Shaping a nanobody against a PadR family regulator

The target is a PadR family transcriptional regulator from Bacillota, possibly a single domain of it: MDSQLKRGILNICILQLLKQEDRYGYDIIKILQGLFPDTDESTIYAILRRLNKGGLTEVYYSEKSLGPQRKYYKIVEKGELYLKENIASWNEIVRIFHELEIM

The starting binder is a nanobody, numbered sequentially along its chain: QVKLEESGGGLVQAGGSLRLSCAASERNYRIYAMAWFRQAPGAEREFVAVIDWFDGSTYYADSVKGRFTISRDNAKVTVYLQMNNLKREDTAVYFCAVEAAERGGKTPIPEIYWGQGTQVTVSS

Backbone model:
Amino acid sequence: MDSQLKRGILNICILQLLKQEDRYGYDIIKILQGLFPDTDESTIYAILRRLNKGGLTEVYYSEKSLGPQRKYYKIVEKGELYLKENIASWNEIVRIFHELEIM
Amino acid sequence: QVKLEESGGGLVQAGGSLRLSCAASERNYRIYAMAWFRQAPGAEREFVAVIDWFDGSTYYADSVKGRFTISRDNAKVTVYLQMNNLKREDTAVYFCAVEAAERGGKTPIPEIYWGQGTQVTVSS
């Protein structure tokens, strides 16, 4: 899969995972590597950092831990709107592909 | 709702070894870390060792570094504590602890669950 196309898809996938529940980084990596086996950890962490810098997610730390605190990622309202808009864009791409008989 | 079962305690001479085991019995929980603590008579419960459940990173109290080794078996949801070169001051009730959260919540709320403890007695 083209790296630029995969990166756009990964943004959507990560935000969808966070819409379902707050997750820590290792959890996100293991789920996504199961779906995209060729994707390394550095790529996923770079996307997570970009989403946070863009204000689409927030981070917080666990209150109770037996060891070092865990960093959790949480989707915020701006991120949910971005996710909704991007899903709508992909649906439009699917419609266009059907009209052009690509699919 | 996580239940812990410790085993492996007993009486041992100074310089000897023991291996503790703790199995977690879980339904619909995610395990984040497991640990060992100990409590001598009249003392506060003190940290011994912890292992991160996913990446296997370990941390030890200074008093046990180099003598104790924590390890895990993810398939059995079991944590171990190998205790070597035991000293009289290691005599205590050893407690297993687990950091876990119920699956399915939007925001994870990890809690700490404790076992009943297993006695370790080190004789001179």
């Amino acid at each position: 899969m083209d790296s630029q196309l995969k990166r756009g898809i990964l943004n959507i996938c990560i935000l969808q995972l966070l819409k379902q529940e707050d997750r820590y980084g290792y959890d996100i990596i293991k789920i996504l590597q199961g779906l995209f086996p060729d994707t390394d950890e550095s790529t996923i962490y770079a996307i997570l950092r970009r989403l946070n810098k863009g204000g689409l997610t927030e981070v917080y730390y666990s209150e109770k831990s037996l060891g070092p605190q865990r960093k959790y990622y949480k989707i915020v309202e701006k991120g949910e709107l971005y996710l909704k808009e991007n899903i709508a864009s992909w649906n439009e791409i699917v419609r266009i592909f059907h009209e052009l008989e690509i699919m | 709702q996580v239940k812990l079962e410790e085993s492996g305690g007993g009486l041992v001479q100074a310089g000897g070894s023991l291996r503790l085991s703790c199995a977690a019995s879980e339904r619909n929980y995610r395990i984040y870390a497991m640990a060992w603590f100990r409590q001598a008579p009249g003392a506060e419960r003190e940290f011994v060792a912890v292992i991160d459940w996913f990446d296997g990173s370990t941390y030890y109290a200074d008093s046990v570094k180099g003598r104790f080794t924590i390890s895990r078996d993810n398939a059995k949801v079991t944590v171990y504590l190998q205790m070597n070169n035991l000293k009289r001051e290691d005599t205590a009730v050893y407690f297993c602890a687990v950091e876990a959260a119920e699956r399915g919540g939007k925001t994870p709320i990890p809690e700490i669950y404790w076992g009943q403890g297993t006695q370790v007695t080190v004789s001179s």

All structures and binding outcomes here are computational estimates, and none has been measured.

In the starting model, the target's loop residue Leu66 rests among the binder's Ala33, Ala35, Phe37, Val50, Ala97 and Ile112. Target Arg70 forms salt bridges with binder Asp52 and Glu99, while binder Tyr32 and Phe54 lie against target Tyr24. The binder's CDR3 loop reaches target Asp22 through Lys106, Thr107 and Pro108. Each design is compared with the template, meaning the best design so far.

True or false: D52E+F54I makes the nanobody a weaker binder of the target.

Prediction: False, it is expected to bind far more strongly. In CDR2, the longer Glu52 keeps the salt bridge to target Arg70. Ile54 trades the ring's contact with target Tyr24 for Asp27 and Lys30 while keeping Tyr26, so a branched side chain may suit this helix surface better. Neither replacement can be credited alone, and both enter the template.

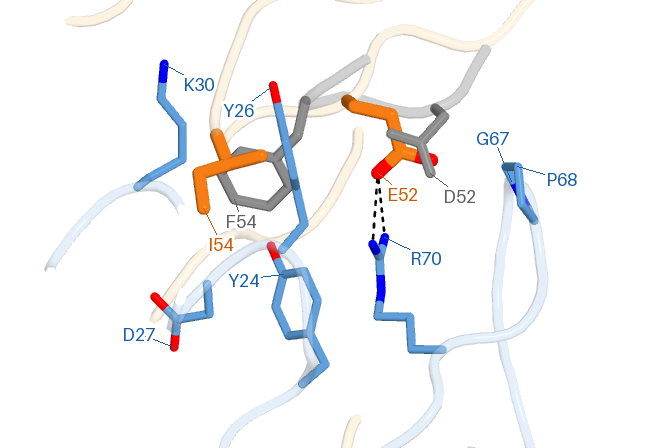
D52E+F54I near target Tyr24, Tyr26, Asp27, Lys30 and Arg70, with old side chains gray, new ones orange and target residues blue. Only one of the repeated predictions is pictured each time, with dashes for its possible hydrogen bonds; the text counts only contacts that most of the models share.

How does T107S affect the binder's recognition of the target?

Prediction: Recognition suffers greatly in the model. Thr107 in CDR3 hydrogen-bonds to target Asp22 and nestles against it. Serine keeps the hydroxyl yet makes no lasting contact, and binder Lys106 loses its backbone hydrogen bond to Asp22. Threonine's methyl group probably helps hold the loop in position. The template stays.

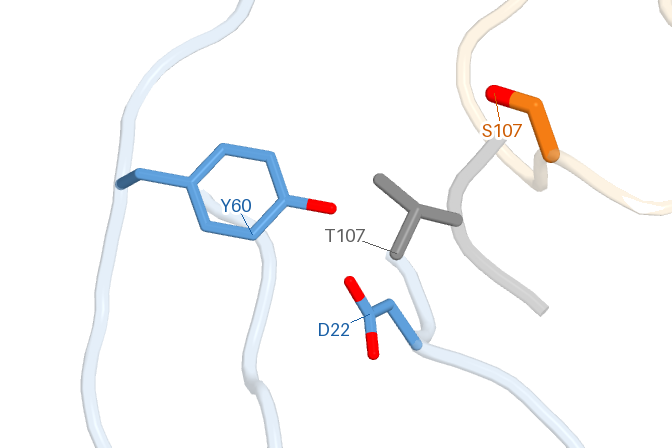
T107S with target Asp22 and Tyr60.

What verdict would you give Y59I+I112T for binding the target?

Prediction: Unfavourable; computed binding goes down. Position 59 in CDR2 touches target Pro68 either way. In CDR3, the smaller, polar Thr112 keeps target Leu66 but loses Lys64, and binder Glu111 loses its salt bridge to that lysine. This points toward position 112, though the pairing leaves it unproven. Neither replacement is kept.

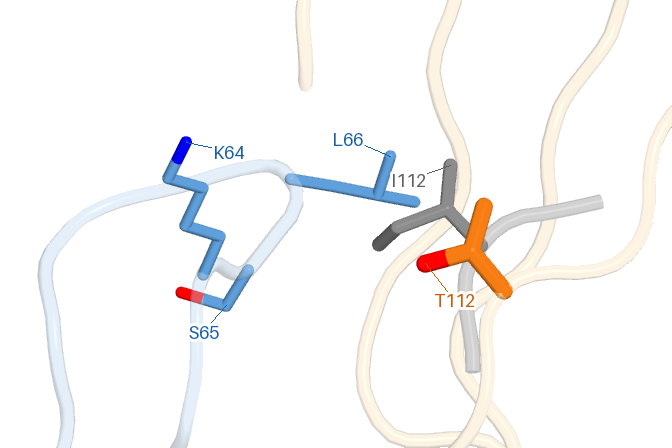
I112T beside target Lys64, Ser65 and Leu66.

Tell me plainly whether G105V helps or harms binding.

Prediction: It helps, according to the model. Both glycine and valine at this CDR3 position only graze target Glu21, while binder Pro108 shifts from target Asp22 and Tyr72 to Glu21. The contacts do not explain the gain, though valine may stiffen the loop usefully. Val105 joins the template.

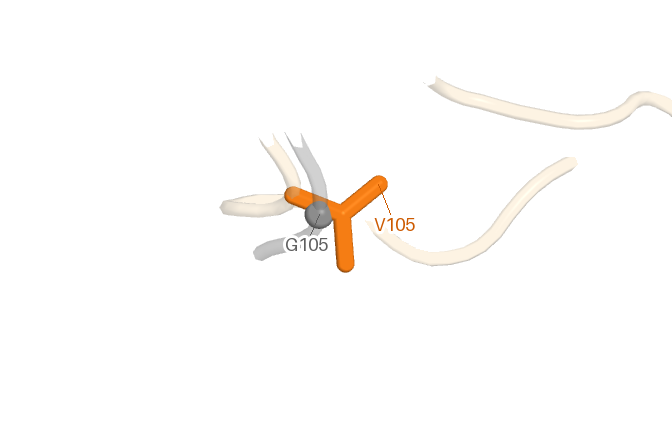
G105V, with no target residue near enough to be drawn.

Indicate whether Y32R raises, lowers or preserves binding.

Prediction: It lowers computed binding sharply. Tyr32 in CDR1 lies against target Tyr24 and Arg70, whereas arginine merely brushes Arg70 and Tyr72. Binder Arg30 also switches its salt bridge from target Asp27 to Glu21. Losing a flat ring and placing a positive charge near Arg70 are both plausible costs. Tyr32 stays.

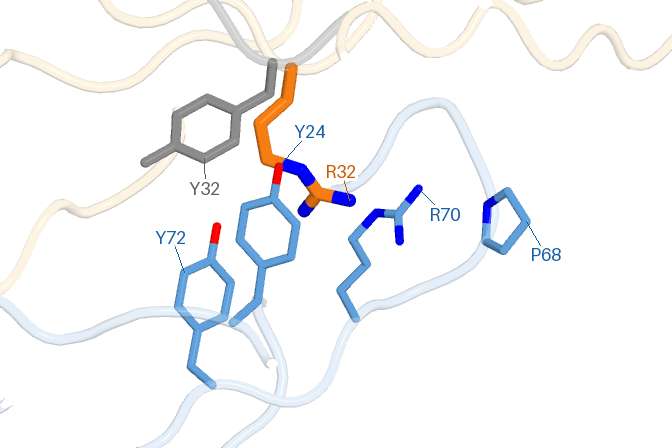
Y32R among target Tyr24, Pro68, Arg70 and Tyr72.

If K106R+T107P went into the binder, would the complex be more or less stable?

Prediction: Much less stable, by computation. In the template, Lys106 rests on target Lys19 and pairs backbone to backbone with Asp22, which Thr107 also hydrogen-bonds. The new design has no reliable docked arrangement, so its contacts cannot be read. Proline lacks a hydroxyl and constrains the backbone, which may outweigh keeping the charge at 106. The pair is dropped.

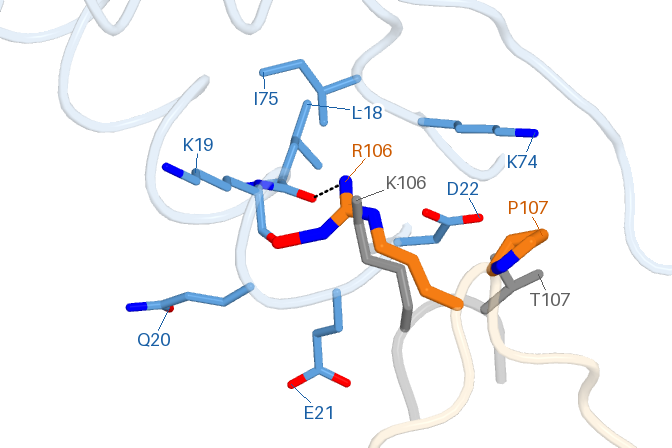
K106R+T107P near target Leu18, Lys19, Glu21 and Asp22.

True or false: K106V+T107N weakens binding to the target.

Prediction: True, it is expected to become far weaker. The model cannot place this binder with confidence. Valine removes lysine's reach and charge, and asparagine, though polar, lacks threonine's shape. Either could undo the hold on target Asp22, and the template is unchanged.

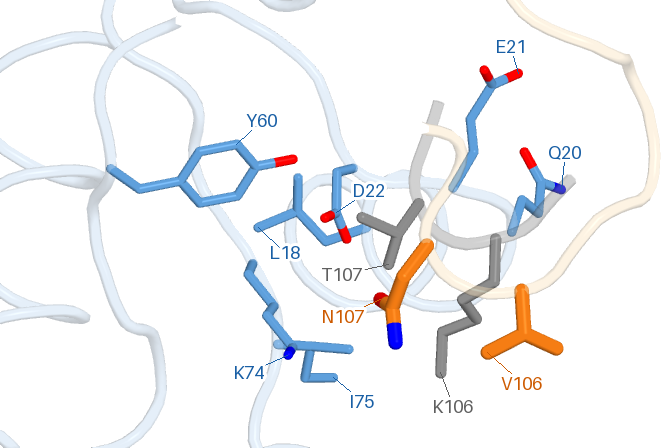
K106V+T107N near target Leu18, Glu21, Asp22 and Lys74.

Could you explain the effect of P108E on recognition of the target?

Prediction: Modelled recognition suffers badly. Pro108 sits against target Glu21, and with glutamate there no dependable binding position emerges. The replacement likely loosens CDR3 while bringing negative charge toward the acidic Glu21 and Asp22. Proline is retained.

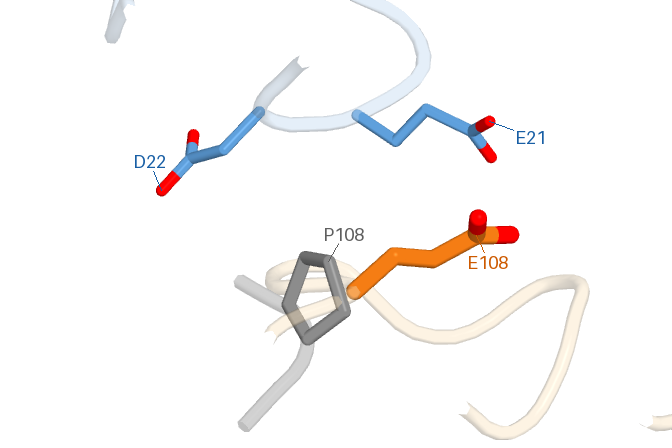
P108E beside target Glu21 and Asp22.

What is your verdict on A33L for binding the target?

Prediction: Unfavourable; expected binding falls. Leucine at this CDR1 position still touches target Leu66, but binder Ala35 and Glu99 stop packing against it, and the salt bridge from binder Glu111 to target Lys64 disappears. The extra bulk seems to nudge Leu66 out of its pocket. Ala33 stays.

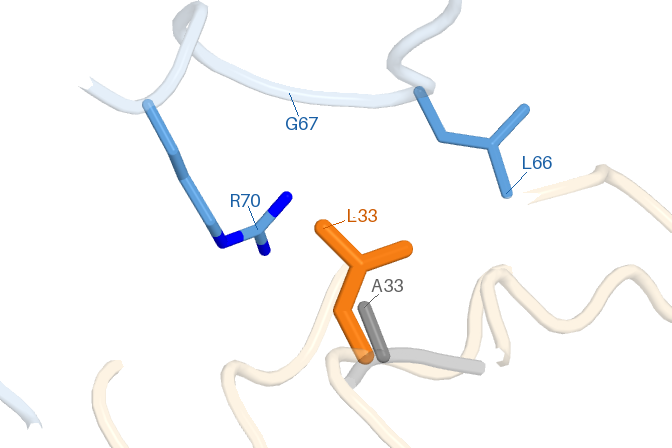
A33L with target Leu66, Gly67 and Arg70.

Does Y59F+P110H help or harm binding?

Prediction: It helps, as modelled. Pro110 in CDR3 scarcely reaches target Lys64 and Tyr72, but histidine both rests on Tyr72 and hydrogen-bonds to it. Binder Pro108 also regains target Asp22 and Tyr72. Phe59 gives up tyrosine's faint contact with target Pro68. The polar histidine ring is the likelier contributor, although it is not tested alone. Both replacements enter the template.

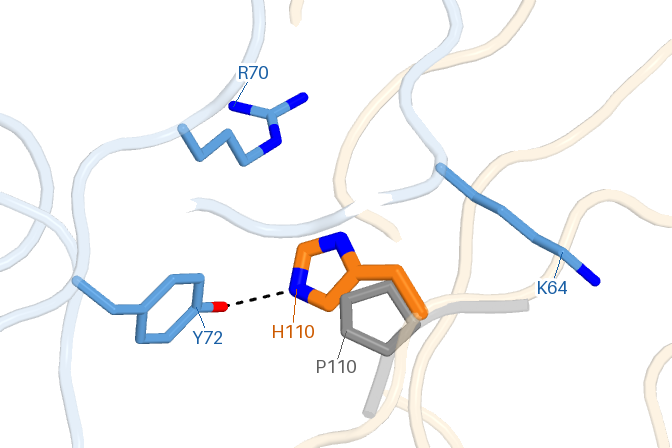
P110H near target Lys64, Arg70 and Tyr72.

Indicate whether K106H+T107D raises, lowers or preserves binding.

Prediction: It lowers expected binding greatly. In this template, Lys106 hydrogen-bonds to the backbone of target Leu18 and forms a salt bridge with Asp22. His106 finds hydrogen bonds to Asp22 and the Lys19 backbone, but the salt bridge is gone. Asp107 bonds to Asp22 through its own backbone and puts one acid beside another. The worse charge match may outweigh the new bonds. Neither replacement is kept.

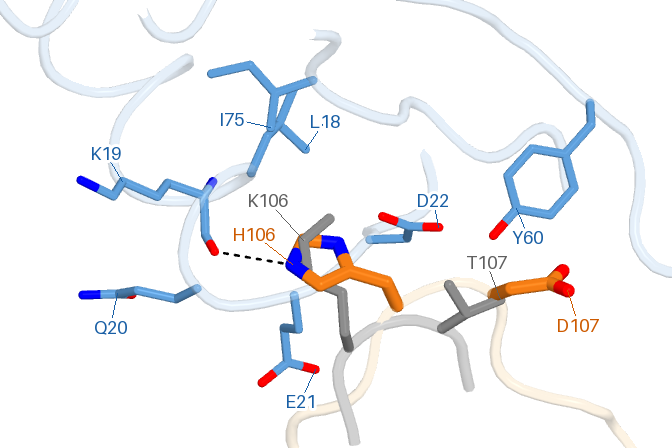
K106H+T107D near target Leu18, Lys19, Glu21 and Asp22.

With I54N in the binder, would the complex be more or less stable?

Prediction: Less stable in the model. Asparagine gains a hydrogen bond to target Tyr24 and keeps Tyr26, but gives up isoleucine's contacts with Asp27 and Lys30. Binder Asp55 also loses its hydrogen bond to Tyr26. Nonpolar coverage of this helix appears to be worth more than the new polar link, and Ile54 stays.

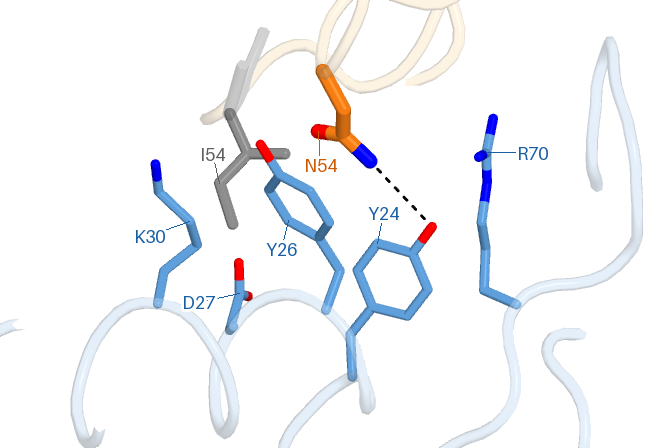
I54N among target Tyr24, Tyr26, Asp27 and Lys30.

True or false: Y32F makes the nanobody a weaker binder.

Prediction: False; computed binding barely shifts. Phenylalanine lies against target Tyr24 and Arg70 just as tyrosine does. Taken with Y32R, this suggests that the ring matters and the hydroxyl is dispensable. With no clear gain, the template keeps Tyr32.

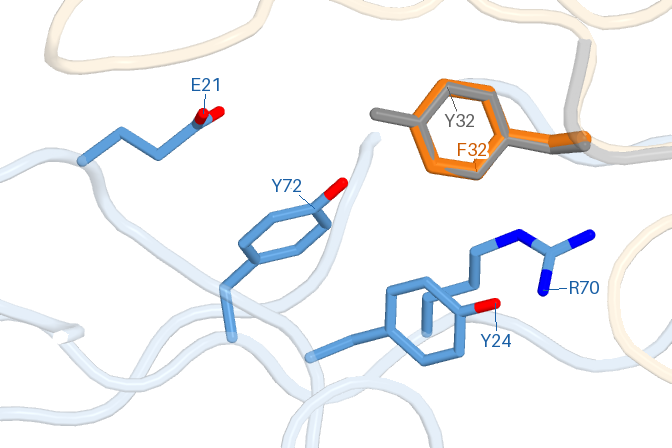
Y32F with target Tyr24, Arg70 and Tyr72.

What does H110D+I112E do to recognition of the target?

Prediction: Recognition is expected to suffer severely. His110 holds target Tyr72, and Ile112 covers Lys64, Ser65 and Leu66. With acids at both positions, the model finds no trustworthy docking. Although Lys64 offers a positive charge nearby, losing the ring and putting a carboxylate beside nonpolar Leu66 may cost more. The pair is dropped.

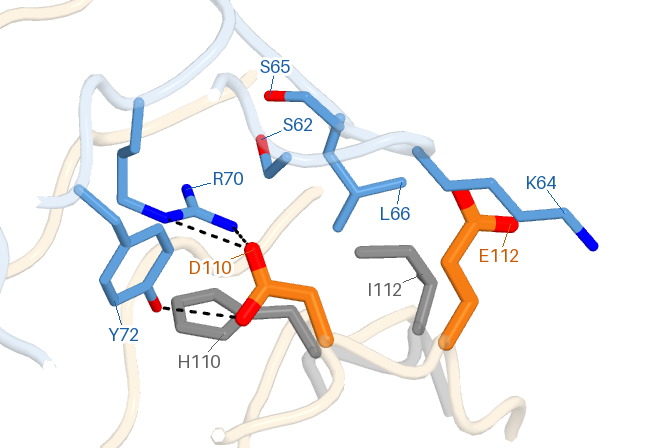
H110D+I112E near target Lys64, Ser65, Leu66 and Tyr72.

What verdict would you give Y32M+E99T?

Prediction: Very unfavourable; modelled binding drops steeply. Glu99 in CDR3 hydrogen-bonds to target Ser65 and the Leu66 backbone and forms a salt bridge with Arg70. The short, neutral threonine only leans on Leu66. Met32 keeps target Tyr24 but loses Arg70. A new salt bridge from binder Asp55 to Arg70 apparently cannot compensate. Either replacement could be responsible, and the template stands.

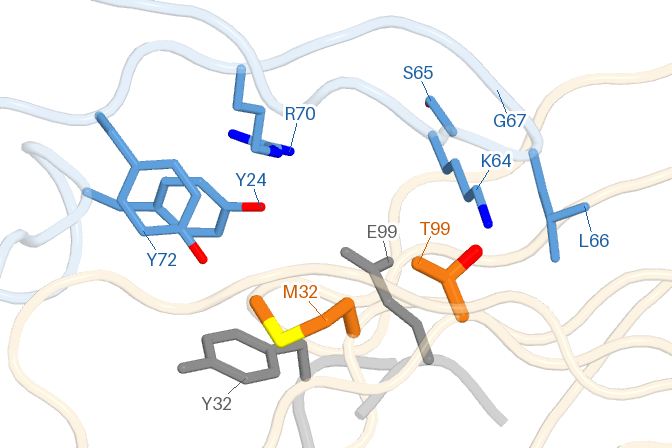
Y32M+E99T with target Tyr24, Ser65, Leu66 and Arg70.

Tell me plainly whether E52D+H110L helps or harms binding.

Prediction: It harms computed binding greatly. No convincing bound arrangement remains. Leucine cannot supply histidine's hydrogen bond to target Tyr72, and aspartate has less reach toward Arg70. Asp52 does make that salt bridge in the starting design, which casts suspicion on Leu110 without isolating it. Glu52 and His110 stay.

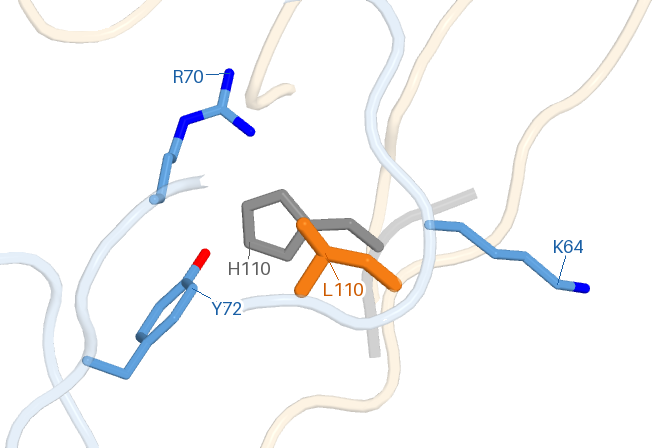
H110L near target Lys64, Arg70 and Tyr72.

Does D55Y raise, lower or preserve binding?

Prediction: It lowers modelled binding by a wide margin. Asp55 in CDR2 touches target Tyr26 and hydrogen-bonds to it. Tyrosine keeps the touch but loses the bond, and new hydrogen bonds from binder Tyr32 to target Arg70 and Tyr72 do not rescue the design. A compact acceptor seems to suit this spot better than a large ring. Asp55 stays.

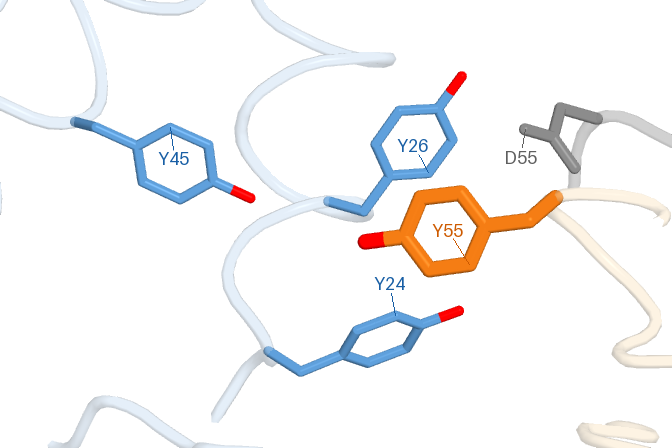
D55Y with target Tyr24, Tyr26 and Tyr45.

The best design carries D52E+F54I+Y59F+G105V+P110H and is predicted to bind far better than the starting one, with a confidently modelled interface: QVKLEESGGGLVQAGGSLRLSCAASERNYRIYAMAWFRQAPGAEREFVAVIEWIDGSTFYADSVKGRFTISRDNAKVTVYLQMNNLKREDTAVYFCAVEAAERGVKTPIHEIYWGQGTQVTVSS

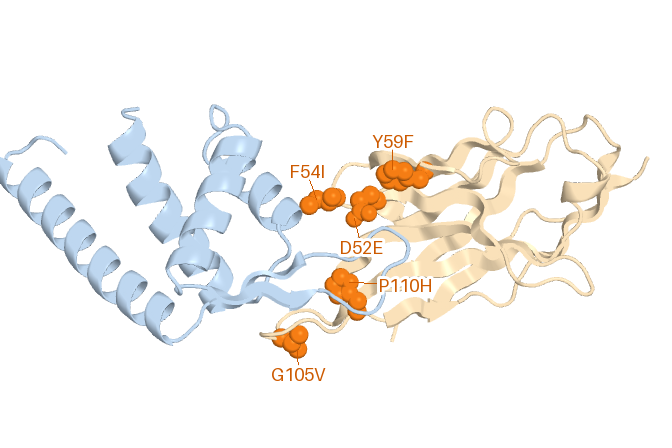
The final complex, with the target pale blue, the binder pale orange and the side chains that differ from the start as orange spheres.

The predictions favor a nonpolar pocket for target Leu66, with small Ala33 leaving room beside Ala35, Phe37, Ala97 and Ile112. Around target Arg70 they favor the binder acids Glu52 and Glu99 and an aromatic ring at 32, either tyrosine or phenylalanine. The target helix bearing Tyr26, Asp27 and Lys30 is best met by branched Ile54 and hydrogen-bonding Asp55.

In CDR3, the favored arrangement is Lys106, Thr107 and Pro108 against target Asp22, with Val105 just before them and His110 on target Tyr72. The evidence for positions 52, 59, 99, 106, 110 and 112 comes only from paired replacements, so their individual roles are less certain. The predictions advise against bulk at 33 or 55, positive charge at 32, polar residues at 54 or 112, acids near target Glu21 and Asp22, and even a conservative replacement of Thr107.